The target is a lipoprotein from Paenibacillus. The site lies mainly on its β-strands and neighbouring loops, with a short helical stretch at one edge, and a 66-residue minibinder meets it chiefly through its second and third helices.

Target sequence: MKKYGLMLGMLLILILSACSQKEELPPYADSLTGSSEVLIRQEEASRTITDEQELSAMIAILNQGKSIEVPEEAQGINPATAKEAVLMHFPKVDLVYIGDGHVLSGLDGTYYEVPQDIEDYLKVK

Starting binder: SLEEEILEIIKKQPGVKDPFRLRYIAREYLNENGVSLEEQEKIIDRLWEEYEPYLKEQEKLEELQQ

The two are predicted to dock like this:
């Protein structure tokens, strides 16, 4: 019994290690995990997404974010304050979509590029 | 009130020059107090409406002192 218990414990450790993700996730990914809602806002219009499947799809797209240099459309203006900007108000983090797959993270002020499929979830009307 | 406390904290922070920075600070306290996302947005809007005039007056005073 004793050697079976040790071997089982080592196996469980290996299984947990094998669950690590293969891709580097953006720093905000931990803050998105477990979100039960997100408030999407553009100017004065807003809607709240609470559907689990919709949230999971949004988060999966956002988790593909790769850090980028400040985009050309963000130079000379603060795009997060633009009327066209779309706030994603998650429970633990704000992300701001500024178009063309570009997202400003409220966690660290860094810009990220995500698949433009995210736009399917950002319509407030 | 919590909203008044947050405003006082924001006024004491250096470099709060835009609504995105104000939001970042305010959300930390609003989250700690369990405020709903929808209510947080309303509070943040009110905080900026109240803070922006204060910020502009402080900037004007700094210019006059130069």
């Amino acid at each position: 019994m004793k050697k079976y218990g040790l071997m089982l414990g080592m196996l469980l450790i290996l299984i947990l290690s094998a669950c690590s993700q293969k891709e580097e996730l953006p720093p905000y990914a931990d803050s998105l995990t477990g979100s039960s809602e997100v408030l999407i806002r553009q100017e004065e219009a807003s809607r709240t997404i609470t559907d689990e499947q919709e949230l999971s799809a949004m988060i999966a797209i956002l988790n593909q974010g790769k850090s980028i240099e400040v985009p050309e459309e963000a130079q000379g203006i603060n795009p997060a304050t633009a009327k066209e900007a779309v706030l994603m108000h998650f429970p633990k983090v704000d992300l701001v979509y500024i178009g063309d797959g570009h997202v400003l993270s409220g966690l660290d002020g860094t810009y990220y590029e995500v698949p433009q499929d995210i736009e399917d979830y950002l319509k407030v009307k | 009130s919590l909203e008044e406390e947050i405003l006082e904290i924001i006024k004491k922070q250096p470099g709060v020059k835009d609504p995105f920075r104000l939001r970042y600070i305010a959300r930390e306290y609003l989250n700690e107090n369990g405020v709903s996302l929808e209510e947080q947005e309303k509070i943040i809007d009110r905080l900026w409406e109240e803070y922006e005039p204060y910020l502009k007056e402080q900037e004007k005073l700094e210019e006059l002192q130069q």

All structures and binding outcomes here are computational predictions, and none has been measured.

## Mutant 1: positions 23 and 31

The binder gets tyrosine in place of Arg23 and isoleucine in place of Asn31. Arg23 packs against the target's Leu87 and forms a salt bridge with Asp94, while Asn31 hydrogen-bonds to the target's Pro91 backbone. This mutant is expected to be a weaker binder, and its placement is uncertain. Neither new side chain can reproduce those polar interactions, but either edit could be responsible.

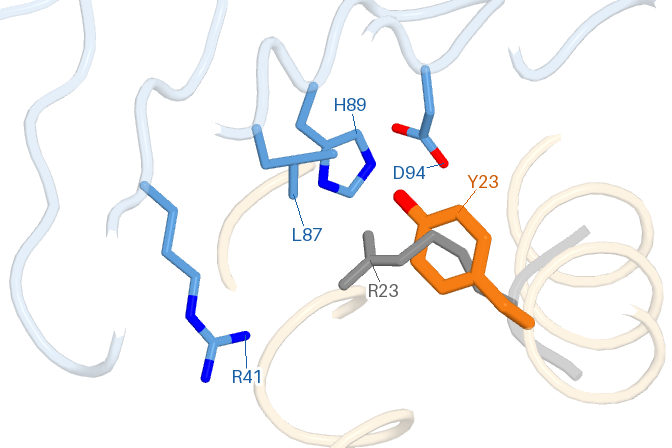
Tyrosine at 23, overlaid on the parent's pose near target Arg41, Leu87, His89 and Asp94, with the old side chain gray, the new orange and the target blue. The close-ups each come from a single predicted structure, whose polar contacts are dashed; the discussion ignores those that don't recur across predictions.

## Mutant 2: position 18

Tyrosine goes in place of Asp18, a binder loop residue that grazes the target's Asn78. A weaker binder is expected, with no reliable pose. So slight a contact hardly explains the loss; perhaps the aspartate helps shape its own loop.

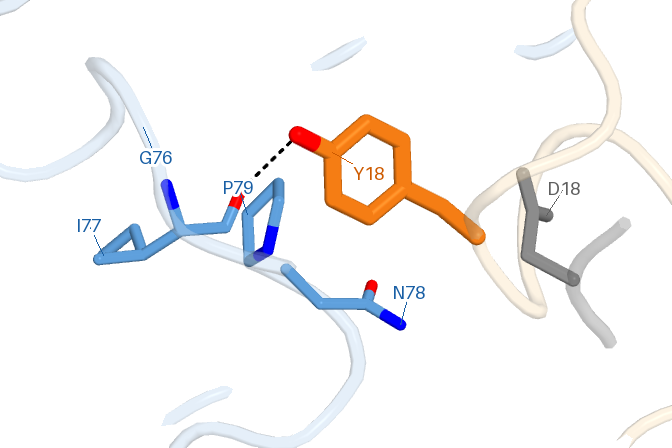
Tyrosine at 18 beside target Gly76, Ile77, Asn78 and Pro79.

## Mutant 3: position 37

Here proline stands in place of Leu37, which reaches from the binder's third helix to the target's Glu37, His89, Phe90 and Pro91. The mutant is expected to bind more weakly and cannot be placed with confidence. Proline's compact ring probably covers less of that patch.

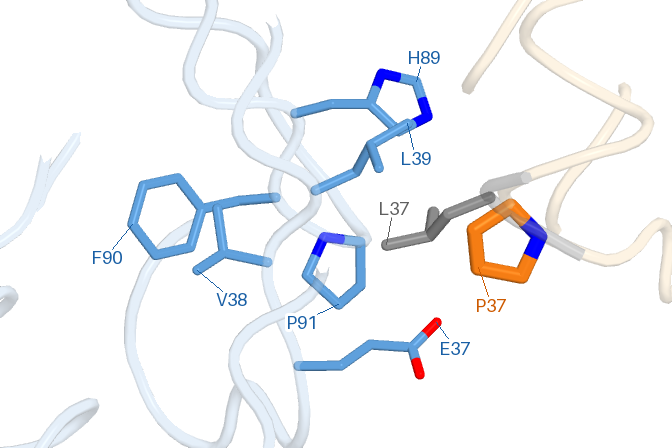
Proline at 37 among target Glu37, Leu39, His89, Phe90 and Pro91.

## Mutant 4: position 37

The same patch is offered phenylalanine in place of the binder's Leu37. This too is expected to be a weaker binder, without a settled pose. Hydrophobicity alone seems insufficient, and leucine's branched shape may fit where a flat ring does not.

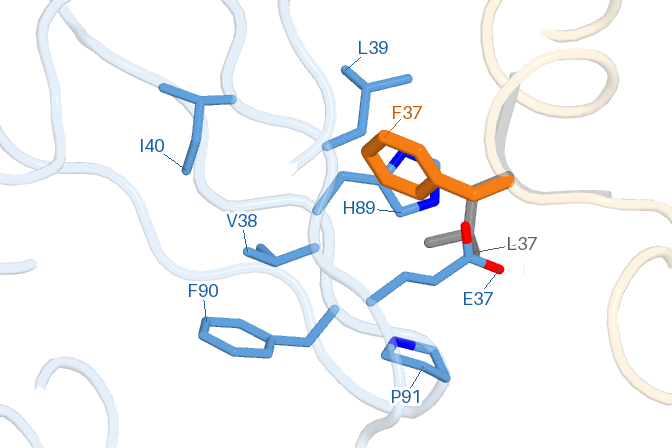
Phenylalanine at 37, overlaid on the parent's pose near target Glu37, Leu39, His89 and Pro91.

## Mutant 5: position 38

The edit is arginine in place of the binder's Glu38, which only brushes the target's Leu39. Predicted binding is about unchanged, so the parent sequence stays. The arginine packs against Leu39 and hydrogen-bonds to target Ser46, and binder Asp18 gains a hydrogen bond to target Asn78. These additions may be too exposed to count for much.

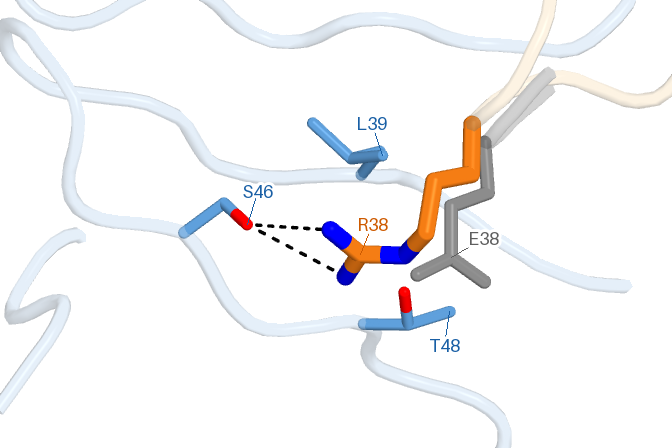
Arginine at 38 with target Leu39, Ser46 and Thr48.

## Mutant 6: position 23

Lysine goes in place of the binder's Arg23, which pairs with the target's Asp94 and rests on Leu87, close to the like-charged Arg41. The expectation is a weaker binder, with no dependable pose. Since the charge is retained, arginine's reach and broad guanidinium group are probably what matter.

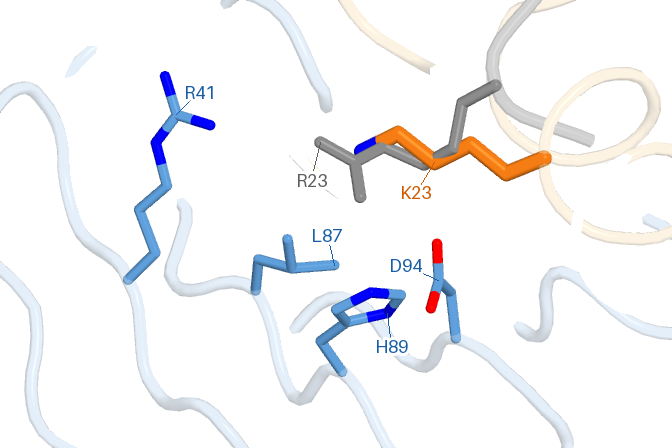
Lysine at 23 near target Arg41, Leu87, His89 and Asp94.

## Mutant 7: positions 27 and 31

This mutant has histidine in place of Arg27 and aspartate in place of Asn31. Arg27 forms a salt bridge with the target's Asp94 and hydrogen-bonds to His89 and the backbone of Phe90 and Pro91; Asn31 also bonds to that Pro91 backbone. It is expected to be a stronger binder and becomes the parent sequence.

His27 keeps the arginine's hydrogen bonds, exchanges the salt bridge for a hydrogen bond to Asp94, and adds packing against target Lys92 and Val93. Asp31 gives up the backbone bond and forms a salt bridge with Lys92. Elsewhere, binder Leu37 and Gln40 gain packing against target Val38 and His89, respectively. The pair seems to complement this turn of the target better, though neither edit can be credited alone.

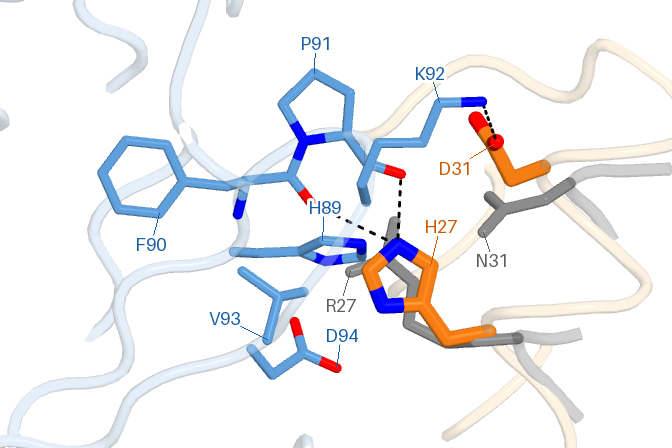
Histidine at 27 and aspartate at 31 against target His89 through Asp94.

## Mutant 8: position 27

Next comes tyrosine in place of the binder's His27, the hub of those hydrogen bonds to the target's His89, Phe90, Pro91 and Asp94. A much weaker binder is expected, and the pose becomes unreliable. Tyrosine is longer and lacks the ring nitrogens, so it probably cannot meet the same partners.

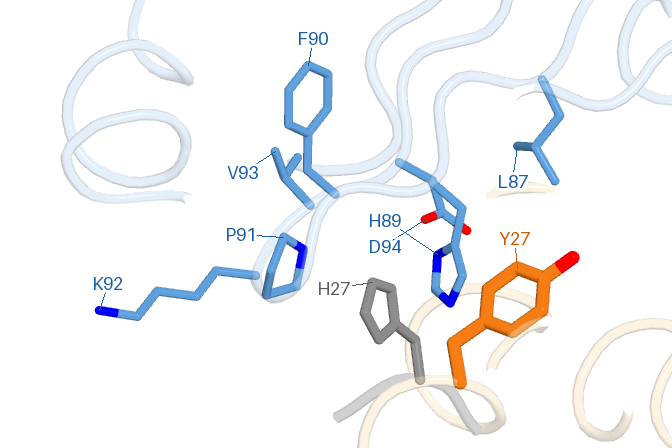
Tyrosine at 27 beside target Leu87 and His89 through Asp94.

## Mutant 9: position 37

The current parent sequence receives phenylalanine in place of Leu37, which now lies against the target's Glu37, Val38 and Leu39. The mutant is expected to be a far weaker binder, with no trustworthy placement. The ring fares poorly in both backgrounds, suggesting a real constraint on shape.

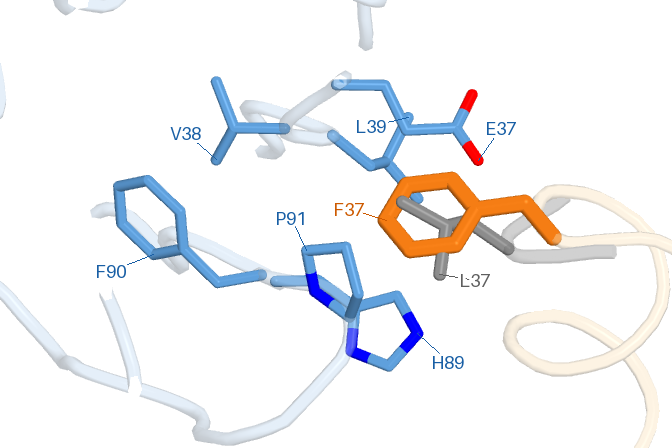
Phenylalanine at 37 near target Glu37, Val38, Leu39 and His89.

## Mutant 10: position 21

Aspartate goes in place of Arg21, a residue of the binder's second helix with no persistent target contact. The result is expected to be a stronger binder, and the edit is carried forward. Asp21 makes no lasting contact either, so the interface does not explain the gain. A negative charge near the helix's amino end may stabilize the binder itself.

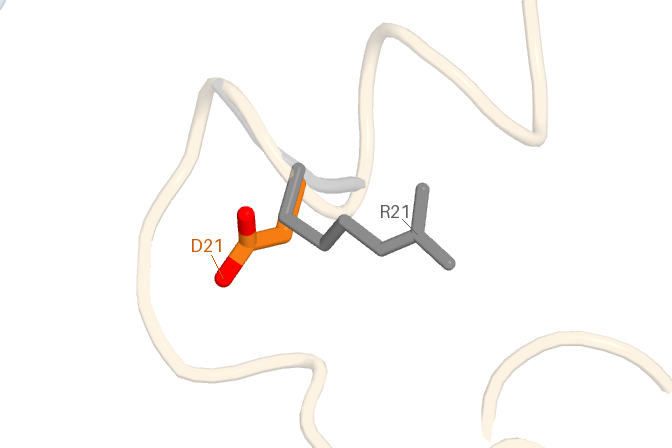
Aspartate at 21, with no target residue close enough to draw.

## Mutant 11: position 37

The edit puts glutamate in place of the binder's Leu37, against the target's Glu37, Val38 and Leu39. Binding is expected to be much weaker, and no convincing pose emerges. A carboxylate would plausibly suit the nonpolar surface poorly and be repelled by the target's own glutamate.

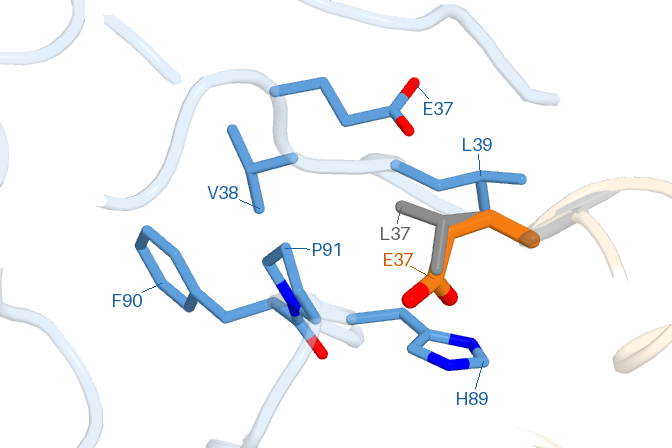
Glutamate at 37, overlaid on the parent's pose near target Glu37, Val38 and Leu39.

## Mutant 12: positions 23 and 24

The binder takes lysine in place of Arg23 and phenylalanine in place of Tyr24. Arg23 pairs with the target's Asp94, while Tyr24 packs against the target's Gly106 and Leu107 and hydrogen-bonds to the latter's backbone. This is expected to be a much weaker binder, of uncertain placement. Lysine was already unfavorable alone, so the loss says little about the tyrosine's hydroxyl.

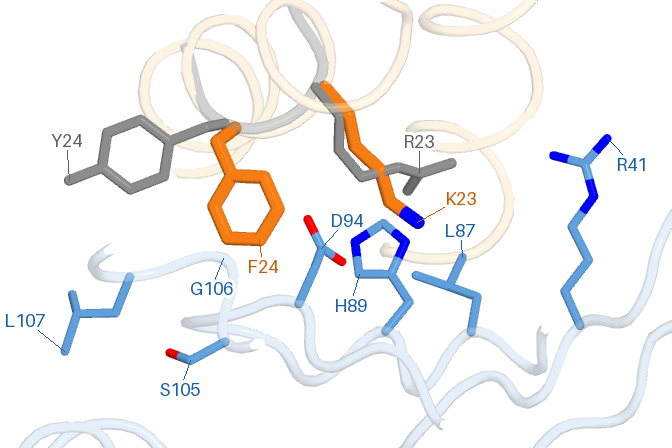
Lysine at 23 and phenylalanine at 24, overlaid on the parent's pose near target Asp94, Gly106 and Leu107.

## Mutant 13: positions 18 and 27

Lysine in place of Asp18 comes with asparagine in place of His27. Asp18 now hydrogen-bonds to the target's Asn78, and His27 holds its network between the target's His89 and Asp94. A far weaker binder is expected, again with no secure pose. Asparagine may be too short for that network, but the charge reversal at 18 could also be responsible.

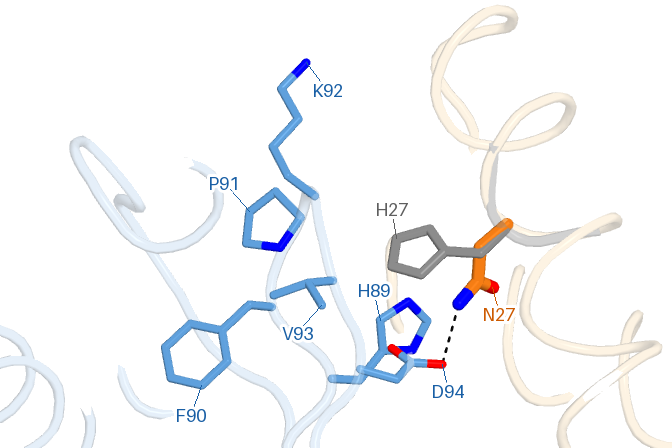
Asparagine at 27 facing target His89 through Asp94.

## Mutant 14: positions 27 and 31

Here the binder has phenylalanine in place of His27 and glutamate in place of Asp31, the salt-bridge partner of the target's Lys92. The mutant is expected to be a much weaker binder. Phe27 packs against target His89, Lys92, Val93 and Asp94 but makes none of histidine's hydrogen bonds, and Glu31 merely skims Pro91 and Lys92. Packing apparently cannot replace the lost polar contacts, although the two edits cannot be separated.

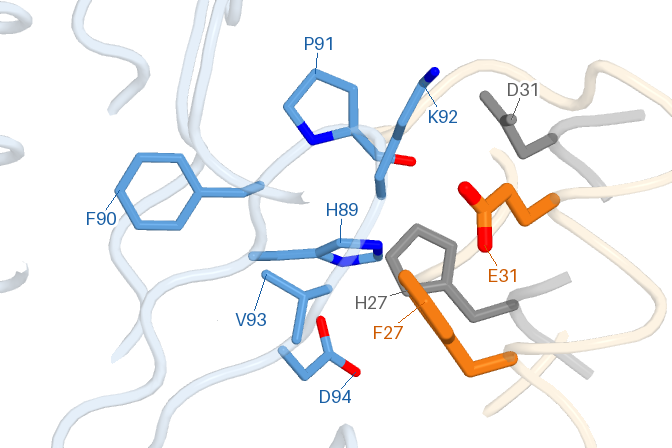
Phenylalanine at 27 and glutamate at 31 with target His89 through Asp94.

## Mutant 15: position 41

Leucine goes in place of the binder's Glu41, which forms a salt bridge with the target's Arg41, hydrogen-bonds to His89 and packs against Leu39, near the like-charged Asp94. Expected binding is far weaker, and the pose is in doubt. Leucine could supply packing but neither polar interaction, and those probably outweigh any repulsion from Asp94.

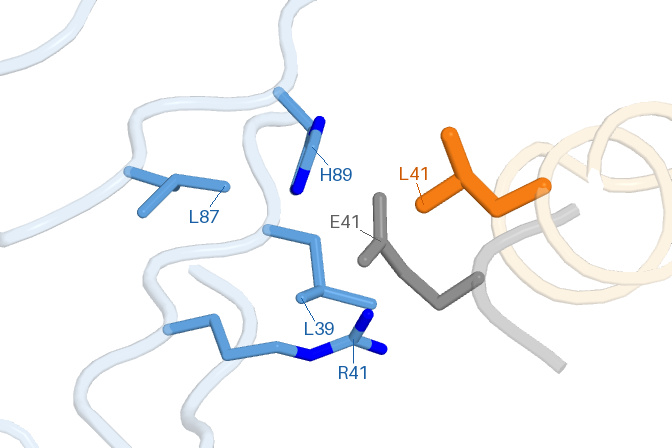
Leucine at 41 among target Leu39, Arg41, Leu87 and His89.

## Mutant 16: position 24

The edit is methionine in place of the binder's Tyr24, which rests on the target's Gly106 and Leu107 and bonds to the Leu107 backbone. This mutant is expected to be a much stronger binder and becomes the parent sequence. Met24 retains only the packing against Gly106, so added contacts do not explain the gain. A slimmer, flexible side chain may let the helix settle more comfortably.

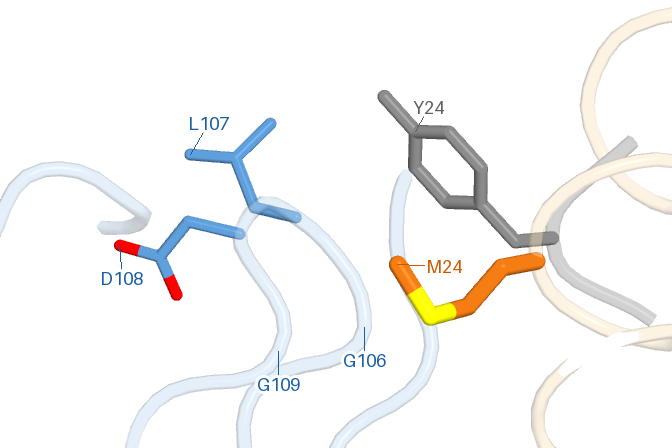
Methionine at 24 beside target Gly106, Leu107, Asp108 and Gly109.

## What the target wants

The best design overall is mutant 16, carrying Asp21, Met24, His27 and Asp31. It is expected to be a much stronger binder than the starting design, and its interface is modelled with confidence.

Final binder: SLEEEILEIIKKQPGVKDPFDLRMIAHEYLDENGVSLEEQEKIIDRLWEEYEPYLKEQEKLEELQQ

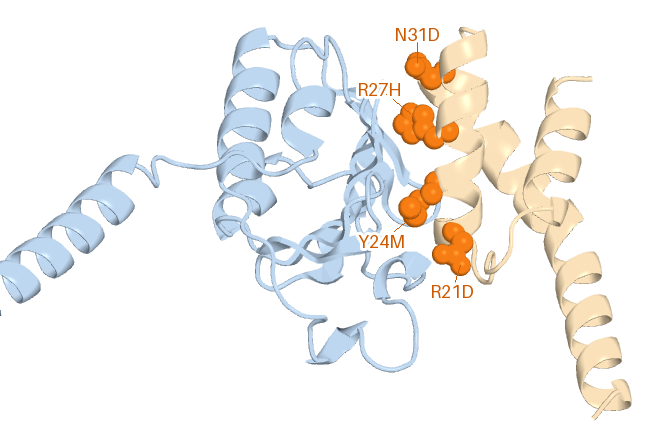
The final complex, with the target pale blue, the binder pale orange and side chains that differ from the start as orange spheres.

The predictions favor a precise polar core around the target's His89 and Asp94. On the binder, that means arginine at 23 to reach Asp94, histidine at 27 to bond with both residues and the intervening backbone, aspartate at 31 facing Lys92, and glutamate at 41 engaging Arg41 and His89. Binder Gln40 and Asp45 also meet target His89 and Arg41, respectively, but are untested.

On the flanks, the predictions favor leucine at 37 against target Leu39 and methionine at 24 over target Gly106. Binder Pro19 and Phe20, also untested, pack against target Thr81 and the patch around Val96 and Leu104. Aspartate is preferred at 18 and 21 among the residues tried, while 38 accepts either glutamate or arginine.

The edits to avoid, by these predictions, are lysine at 23, tyrosine at 18 or 27, leucine at 41, and proline, phenylalanine or glutamate at 37. Matching a residue's charge or hydrophobicity appears insufficient here unless the shape fits too.